# Side-chain replacements in a minibinder against a YodL domain

Our target is a YodL domain-containing protein from Bacillota: MMARIEKWDEVHGNQALDEKMMAFLDSTTDQYAILQLRRSEDTVYERFSSMRELERMGLEPDIDHYEVVYTAPLLPYKDQNTMLEELYAKFNVSRPDDFTGHSLSVSDIVALRQNGVVSCHYVDSIGFQELPGFLKPENYLKAA

Our starting design is a minibinder of 89 residues: SLEELAEEILEVVEEVLEDYDADYKIYLGDDFIKVLIISEDAEEIIEEIIEELIKRLGISEKRIKRGGIYPVKSLGKEIGELIIHAHEQ

Let's walk across the site. The binder's first strand pairs, backbone to backbone, with target E6 and W8, while its first helix covers target I5. Binder F32 lies against target W8 and F48. The third and fourth strands reach the target's helical residues Y88 and A89 and its loops around S105 and D124.

Nothing here comes from a binding experiment: every structure and every outcome is computed. A script picks the replacements, and each mutant is built from the running best and compared with it.

## E to L at position 81

We begin on the binder's fourth strand with E to L at position 81, and predicted affinity is lower. The glutamate hydrogen-bonds to target S105 and the backbone of V106. Leucine has no polar group to offer and rests against target Y88 instead. That hydrophobic contact is probably a poor exchange for satisfying the loop's hydrogen bonds.

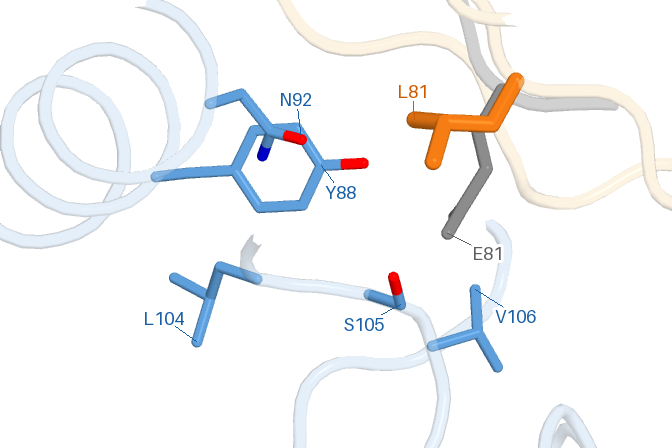
E to L at position 81, with the old side chain gray, the new one orange, and target residues including Y88, S105 and V106 blue. Throughout, dashed lines are the polar contacts of just the one model drawn; the text follows the consensus of the predictions, so the two can differ.

## Y to N at position 70

On the third strand, Y to N at position 70 is predicted to be tolerated. Tyrosine touches target Y88, V123 and F128 and hydrogen-bonds to the backbone of D124. Asparagine keeps Y88 and bonds to the backbone of target G127. So the ring seems dispensable, but a tie leaves the running best in place.

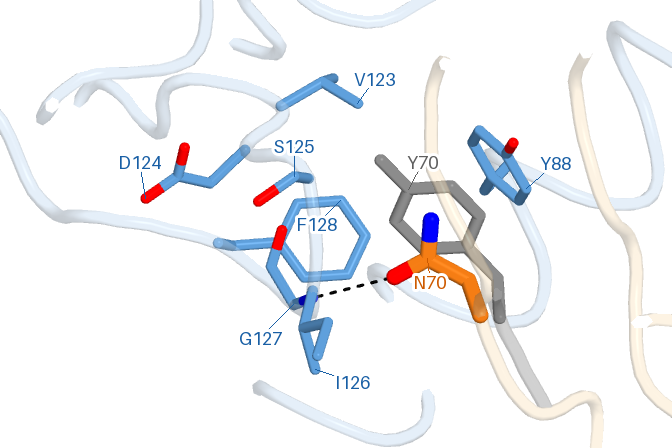
Y to N at position 70, beside target Y88 and the stretch from V123 to F128.

## E to Q at position 7

With E to Q at position 7, in the first helix, predicted affinity is about the same. Glutamate lies against target M1 and I5, whereas glutamine only grazes I5. Apparently neither the charge nor that packing contributes much.

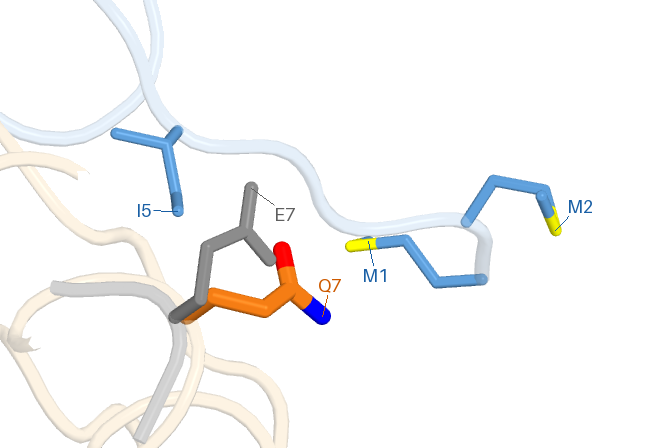
E to Q at position 7, with target M1, M2 and I5.

## L to E at position 10

One helical turn along, L to E at position 10 leaves the modelled interaction essentially unchanged. Both side chains touch target I5, glutamate presumably through its methylene groups. Nearby, binder I26 gains a backbone hydrogen bond to target R4, while binder E7 lets go of I5. We stay with leucine.

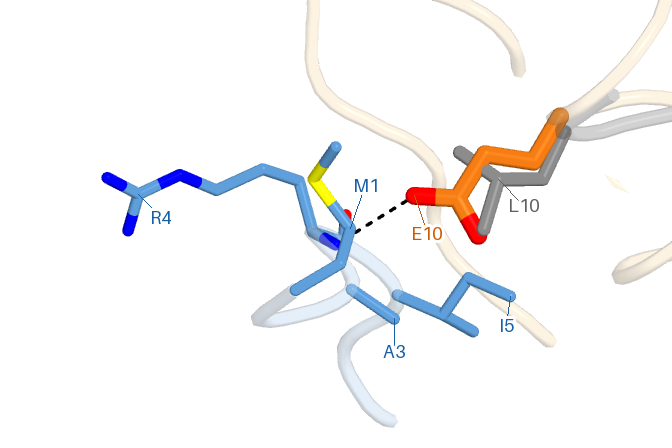
L to E at position 10, with target M1, A3, R4 and I5.

## E to R at position 7 and I to Y at position 83

This mutant pairs E to R at position 7 with I to Y at position 83, and predicted affinity hardly moves. Arginine loses target M1 and only brushes I5. On the fourth strand, tyrosine meets target F48 as isoleucine does. Binder E81 also shifts from target S105 to Y88. The replacements could each be neutral, or they could cancel; neither is kept.

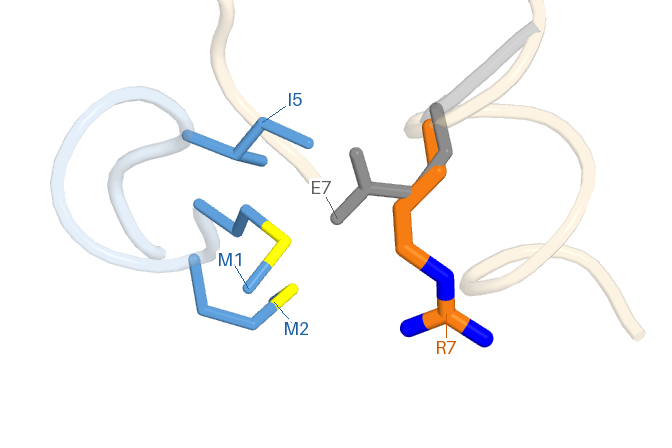
E to R at position 7, near target M1, M2 and I5.

## I to L at position 38

The modelled interaction gets weaker with I to L at position 38, on the second strand. Isoleucine just reaches target V93, and leucine has no lasting target contact. Binder Y70 even gains contact with target G127, so the contacts don't readily explain the loss. One possibility is that the strand prefers a beta-branched residue.

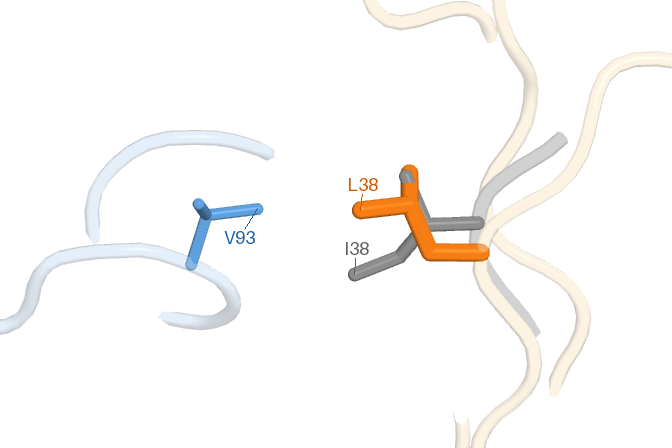
I to L at position 38, with target V93.

## G to A at position 67 and K to E at position 73

Now take G to A at position 67 together with K to E at position 73: predicted affinity is higher. On the third strand, glycine scarcely reaches target V106 and S125, but alanine's methyl group settles against V106. In the following loop, lysine skims target T82, E85 and E86, whereas glutamate forms a salt bridge with target K78. Binder E81 adds a hydrogen bond to target Y88. Either replacement could be responsible, and both go into the new running best.

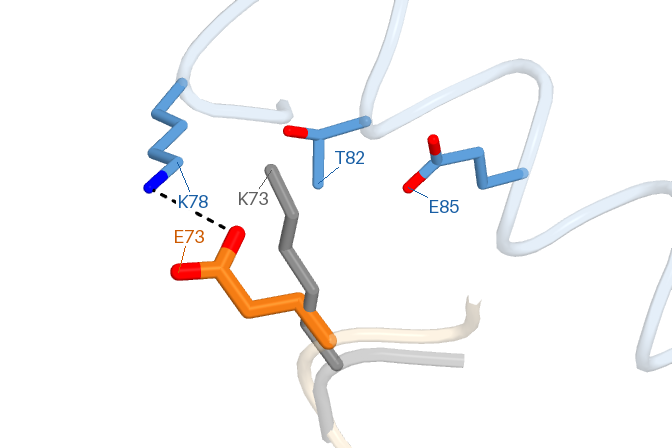
K to E at position 73, with target K78, T82 and E85.

## L to Y at position 36 and E to D at position 73

Combining L to Y at position 36 with E to D at position 73 is predicted to be damaging. The binder sits differently on the target. Leucine, on the second strand, touches target N92; tyrosine instead meets F48, H102 and S105, hydrogen-bonding to S105 and the S103 backbone. Aspartate lacks the bridge to target K78 and lies near the like charge of target E41. With the whole pose altered, we can't apportion the blame.

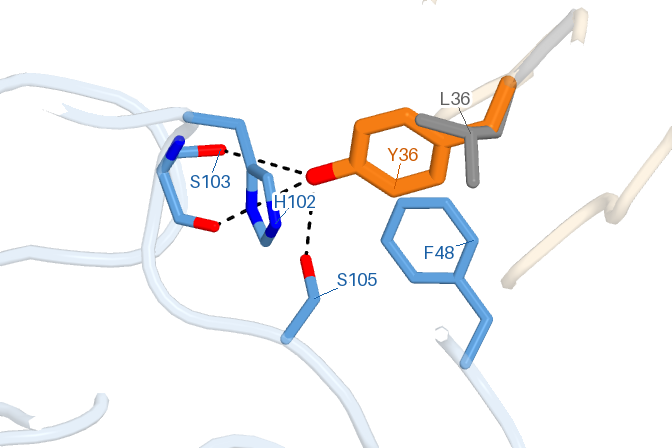
L to Y at position 36, with the old binder laid onto the new pose beside target F48, H102, S103 and S105.

## Y to K at position 70

With Y to K at position 70, the modelled interaction gets stronger. In the running best, tyrosine lies against target Y88, V123 and S125. Lysine keeps Y88, reaches G127 and F128, and preserves the hydrogen bond to the backbone of target D124, which asparagine loses. A long, flexible chain ending in a donor may combine packing and hydrogen bonding better than either a rigid ring or a short amide. We carry K70 forward.

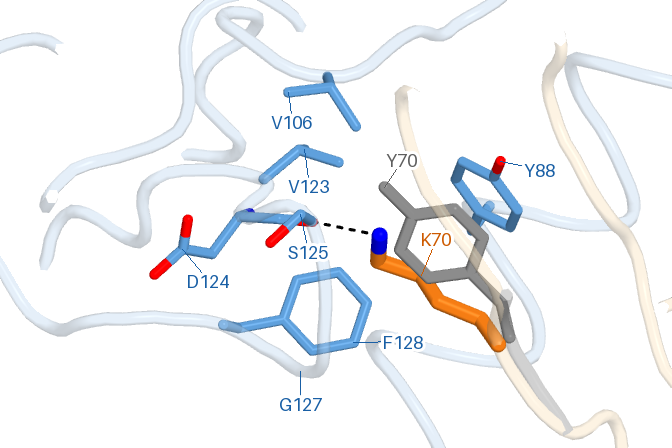
Y to K at position 70, among target residues including Y88, D124, G127 and F128.

## L to Q at position 36

For L to Q at position 36, predicted affinity is much lower. Glutamine keeps leucine's contact with target N92 and even adds a hydrogen bond to it. But on the neighbouring strand, binder K25 loses its salt bridge to target E6 and its packing against V93, and binder Y27 loses target S103. Leucine may support this surrounding fit in a way that the extra bond can't replace.

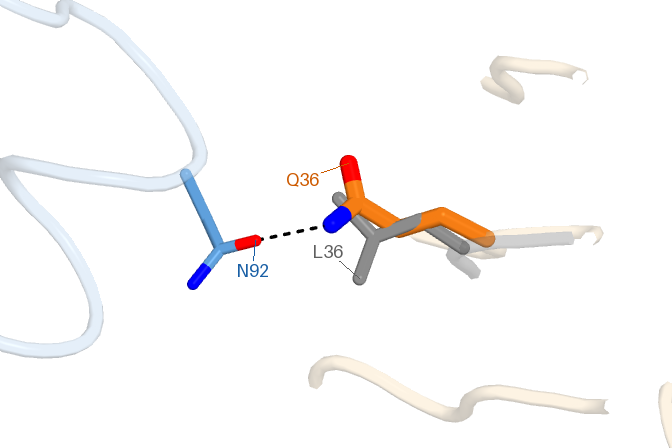
L to Q at position 36, next to target N92.

## P to K at position 71

On the third strand, P to K at position 71 is predicted to be tolerated. Both residues make only glancing contact with target E85. You might expect lysine to pair with that acid, but no salt bridge appears, and proline stays.

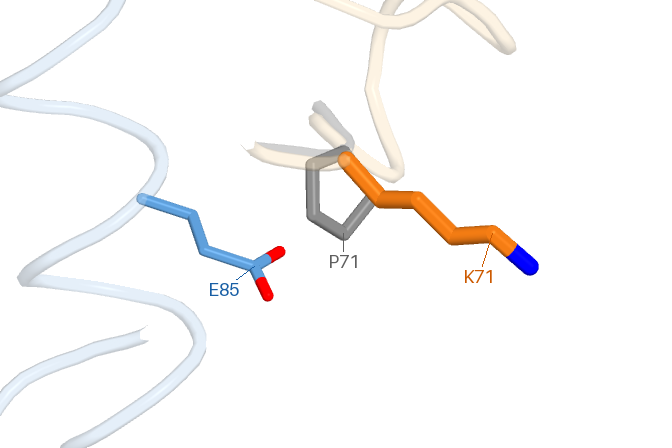
P to K at position 71, next to target E85.

## H to F at position 85

On the fourth strand, H to F at position 85 is predicted to be advantageous. Histidine has no stable partner on the target, while phenylalanine rests against target F48, plausibly extending the hydrophobic cover from binder F32 and I83. Binder D31 also gains salt bridges to target R39 and R47, although those from binder K25 to target E6 and binder E73 to target K78 disappear. This mutant becomes the running best.

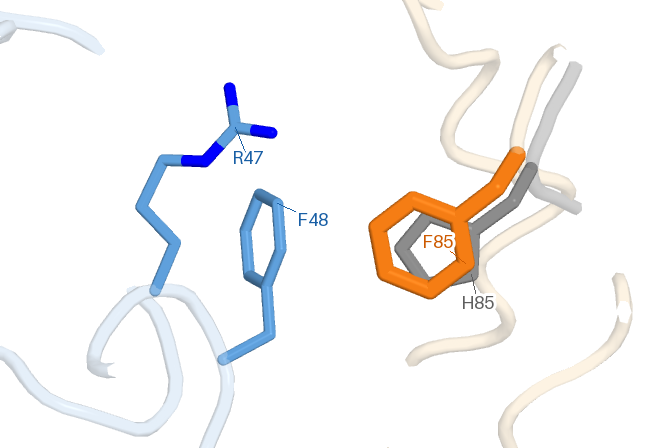
H to F at position 85, with target R47 and F48.

## F to I at position 85

When we try F to I at position 85, the modelled interaction gets much weaker. Isoleucine fails to hold the contact with target F48, and binder D31 loses its bridge to target R39. Hydrophobicity alone seems insufficient: the shorter, branched side chain probably lacks the ring's reach.

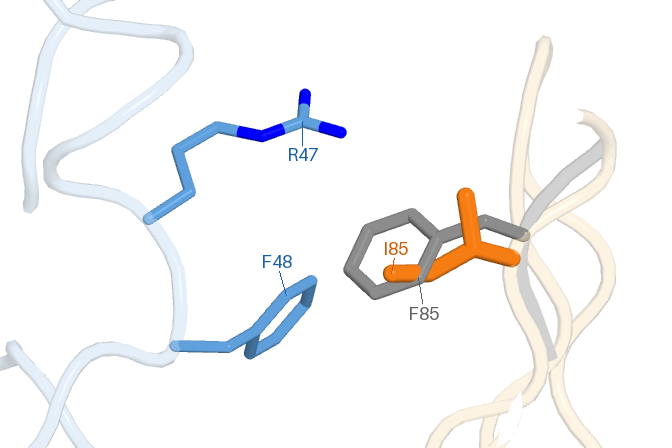
F to I at position 85, with target R47 and F48.

## I to F at position 83

Two residues back, I to F at position 83 is predicted to be severely damaging. Both side chains touch target F48, and binder K34 actually gains hydrogen bonds to target N92 and the L104 backbone, so the contacts leave this unexplained. Recall that tyrosine here is tolerated in a double mutant with histidine at 85. Crowding beside binder F85 is therefore possible, but it is a guess.

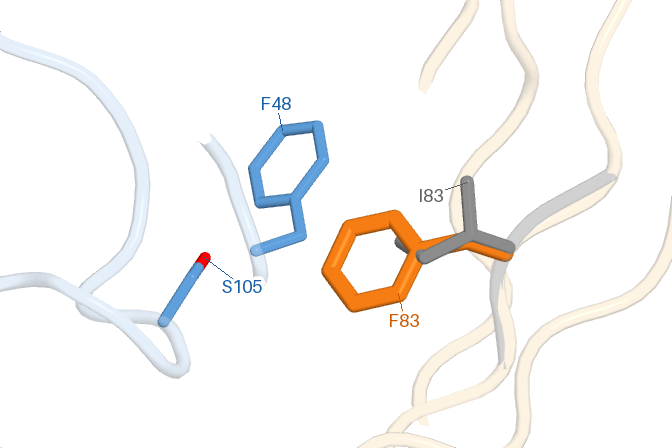
I to F at position 83, with target F48 and S105.

## Y to L at position 27

Predicted affinity is lower with Y to L at position 27, on the first strand. Tyrosine spans target E6, W8 and S103; leucine keeps E6 and W8 but falls short of S103. Binder D30 also comes away from target R39. The broad ring probably covers this surface more completely.

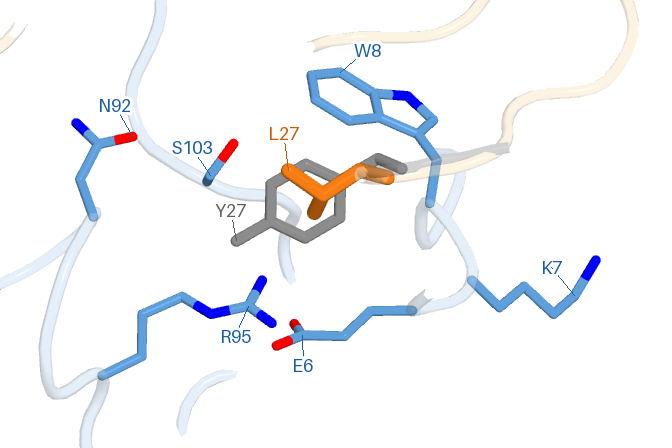
Y to L at position 27, among target residues including E6, W8 and S103.

## F to L at position 85

With F to L at position 85, the modelled interaction gets weaker. Leucine loses target F48 and finds no steady alternative, and binder D30 loses contact with target R39. Histidine, isoleucine and leucine all miss F48, which suggests that this position needs a large, flat, nonpolar ring.

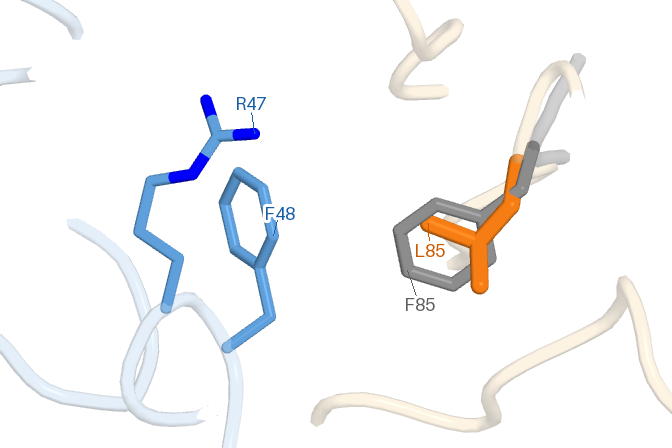
F to L at position 85, with target R47 and F48.

## Y to R at position 24 and E to D at position 81

Together, Y to R at position 24 and E to D at position 81 give lower predicted affinity. On the first strand, tyrosine's faint contact with target R4 gives way to arginine lying against target A3. Aspartate keeps the hydrogen bond to target Y88 but loses S105 and the V106 backbone, and binder A67 comes off V106. The shorter acid may not reach the loop, echoing leucine's loss of those contacts, though this mutant doesn't isolate it.

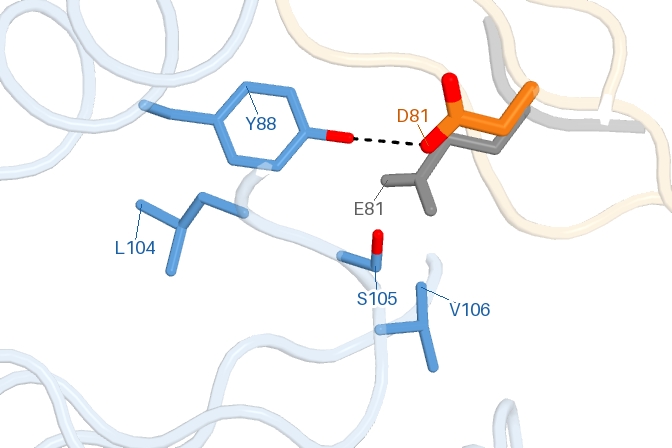
E to D at position 81, with target Y88, L104, S105 and V106.

## K to F at position 25

On the first strand, K to F at position 25 is predicted to be damaging. Lysine hydrogen-bonds to the backbone of target N92 and V93. Phenylalanine can't donate such bonds and merely skims those residues and target E6. This spot appears to want a donor for the target's carbonyl groups.

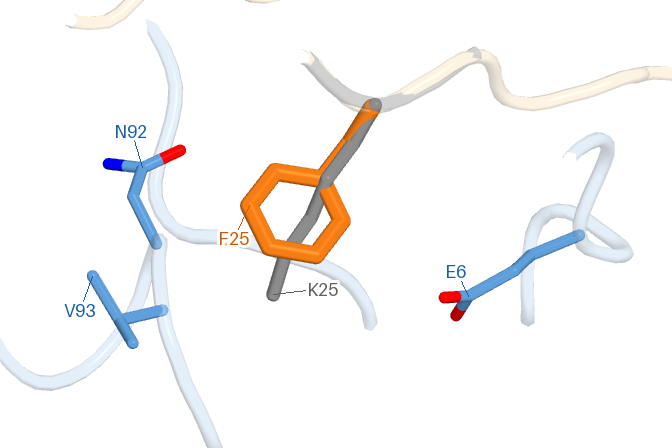
K to F at position 25, with target E6, N92 and V93.

## The resulting design

The best design overall has this sequence: SLEELAEEILEVVEEVLEDYDADYKIYLGDDFIKVLIISEDAEEIIEEIIEELIKRLGISEKRIKRAGIKPVESLGKEIGELIIFAHEQ

It carries G to A at position 67, Y to K at position 70, K to E at position 73 and H to F at position 85. Its predicted affinity is much higher than the starting design's, and its interface is modelled with confidence.

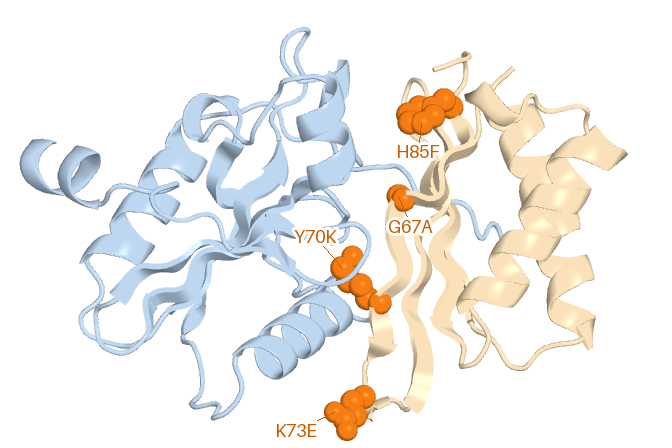
The whole final complex, with the target pale blue, the binder pale orange, and side chains that differ from the start as orange spheres.

## What this target wants from a binder

The predictions favor a sheet anchored by backbone pairing from binder I26 and L28 to target E6 and W8, with a broad ring at binder position 27. Around target F48, they favor hydrophobic cover of a particular shape: phenylalanine at 85 and isoleucine at 83, alongside the untested F32.

They also favor long polar side chains that reach the target's backbone: lysine at 25 for N92 and V93, lysine at 70 for D124, and glutamate at 81 for V106. Alanine at 67 and glutamate at 73 are favored as a pair, although only the alanine's contact survives in the final model. Binder positions 7, 10 and 71 tolerate the replacements tried.

What should we avoid? The predictions argue against an aliphatic residue at 85, phenylalanine at 83 beside F85, hydrophobic replacements at 25 or 81, and leucine at 27 or 38. They also favor keeping leucine at 36, where glutamine adds a hydrogen bond and yet leaves predicted affinity much lower.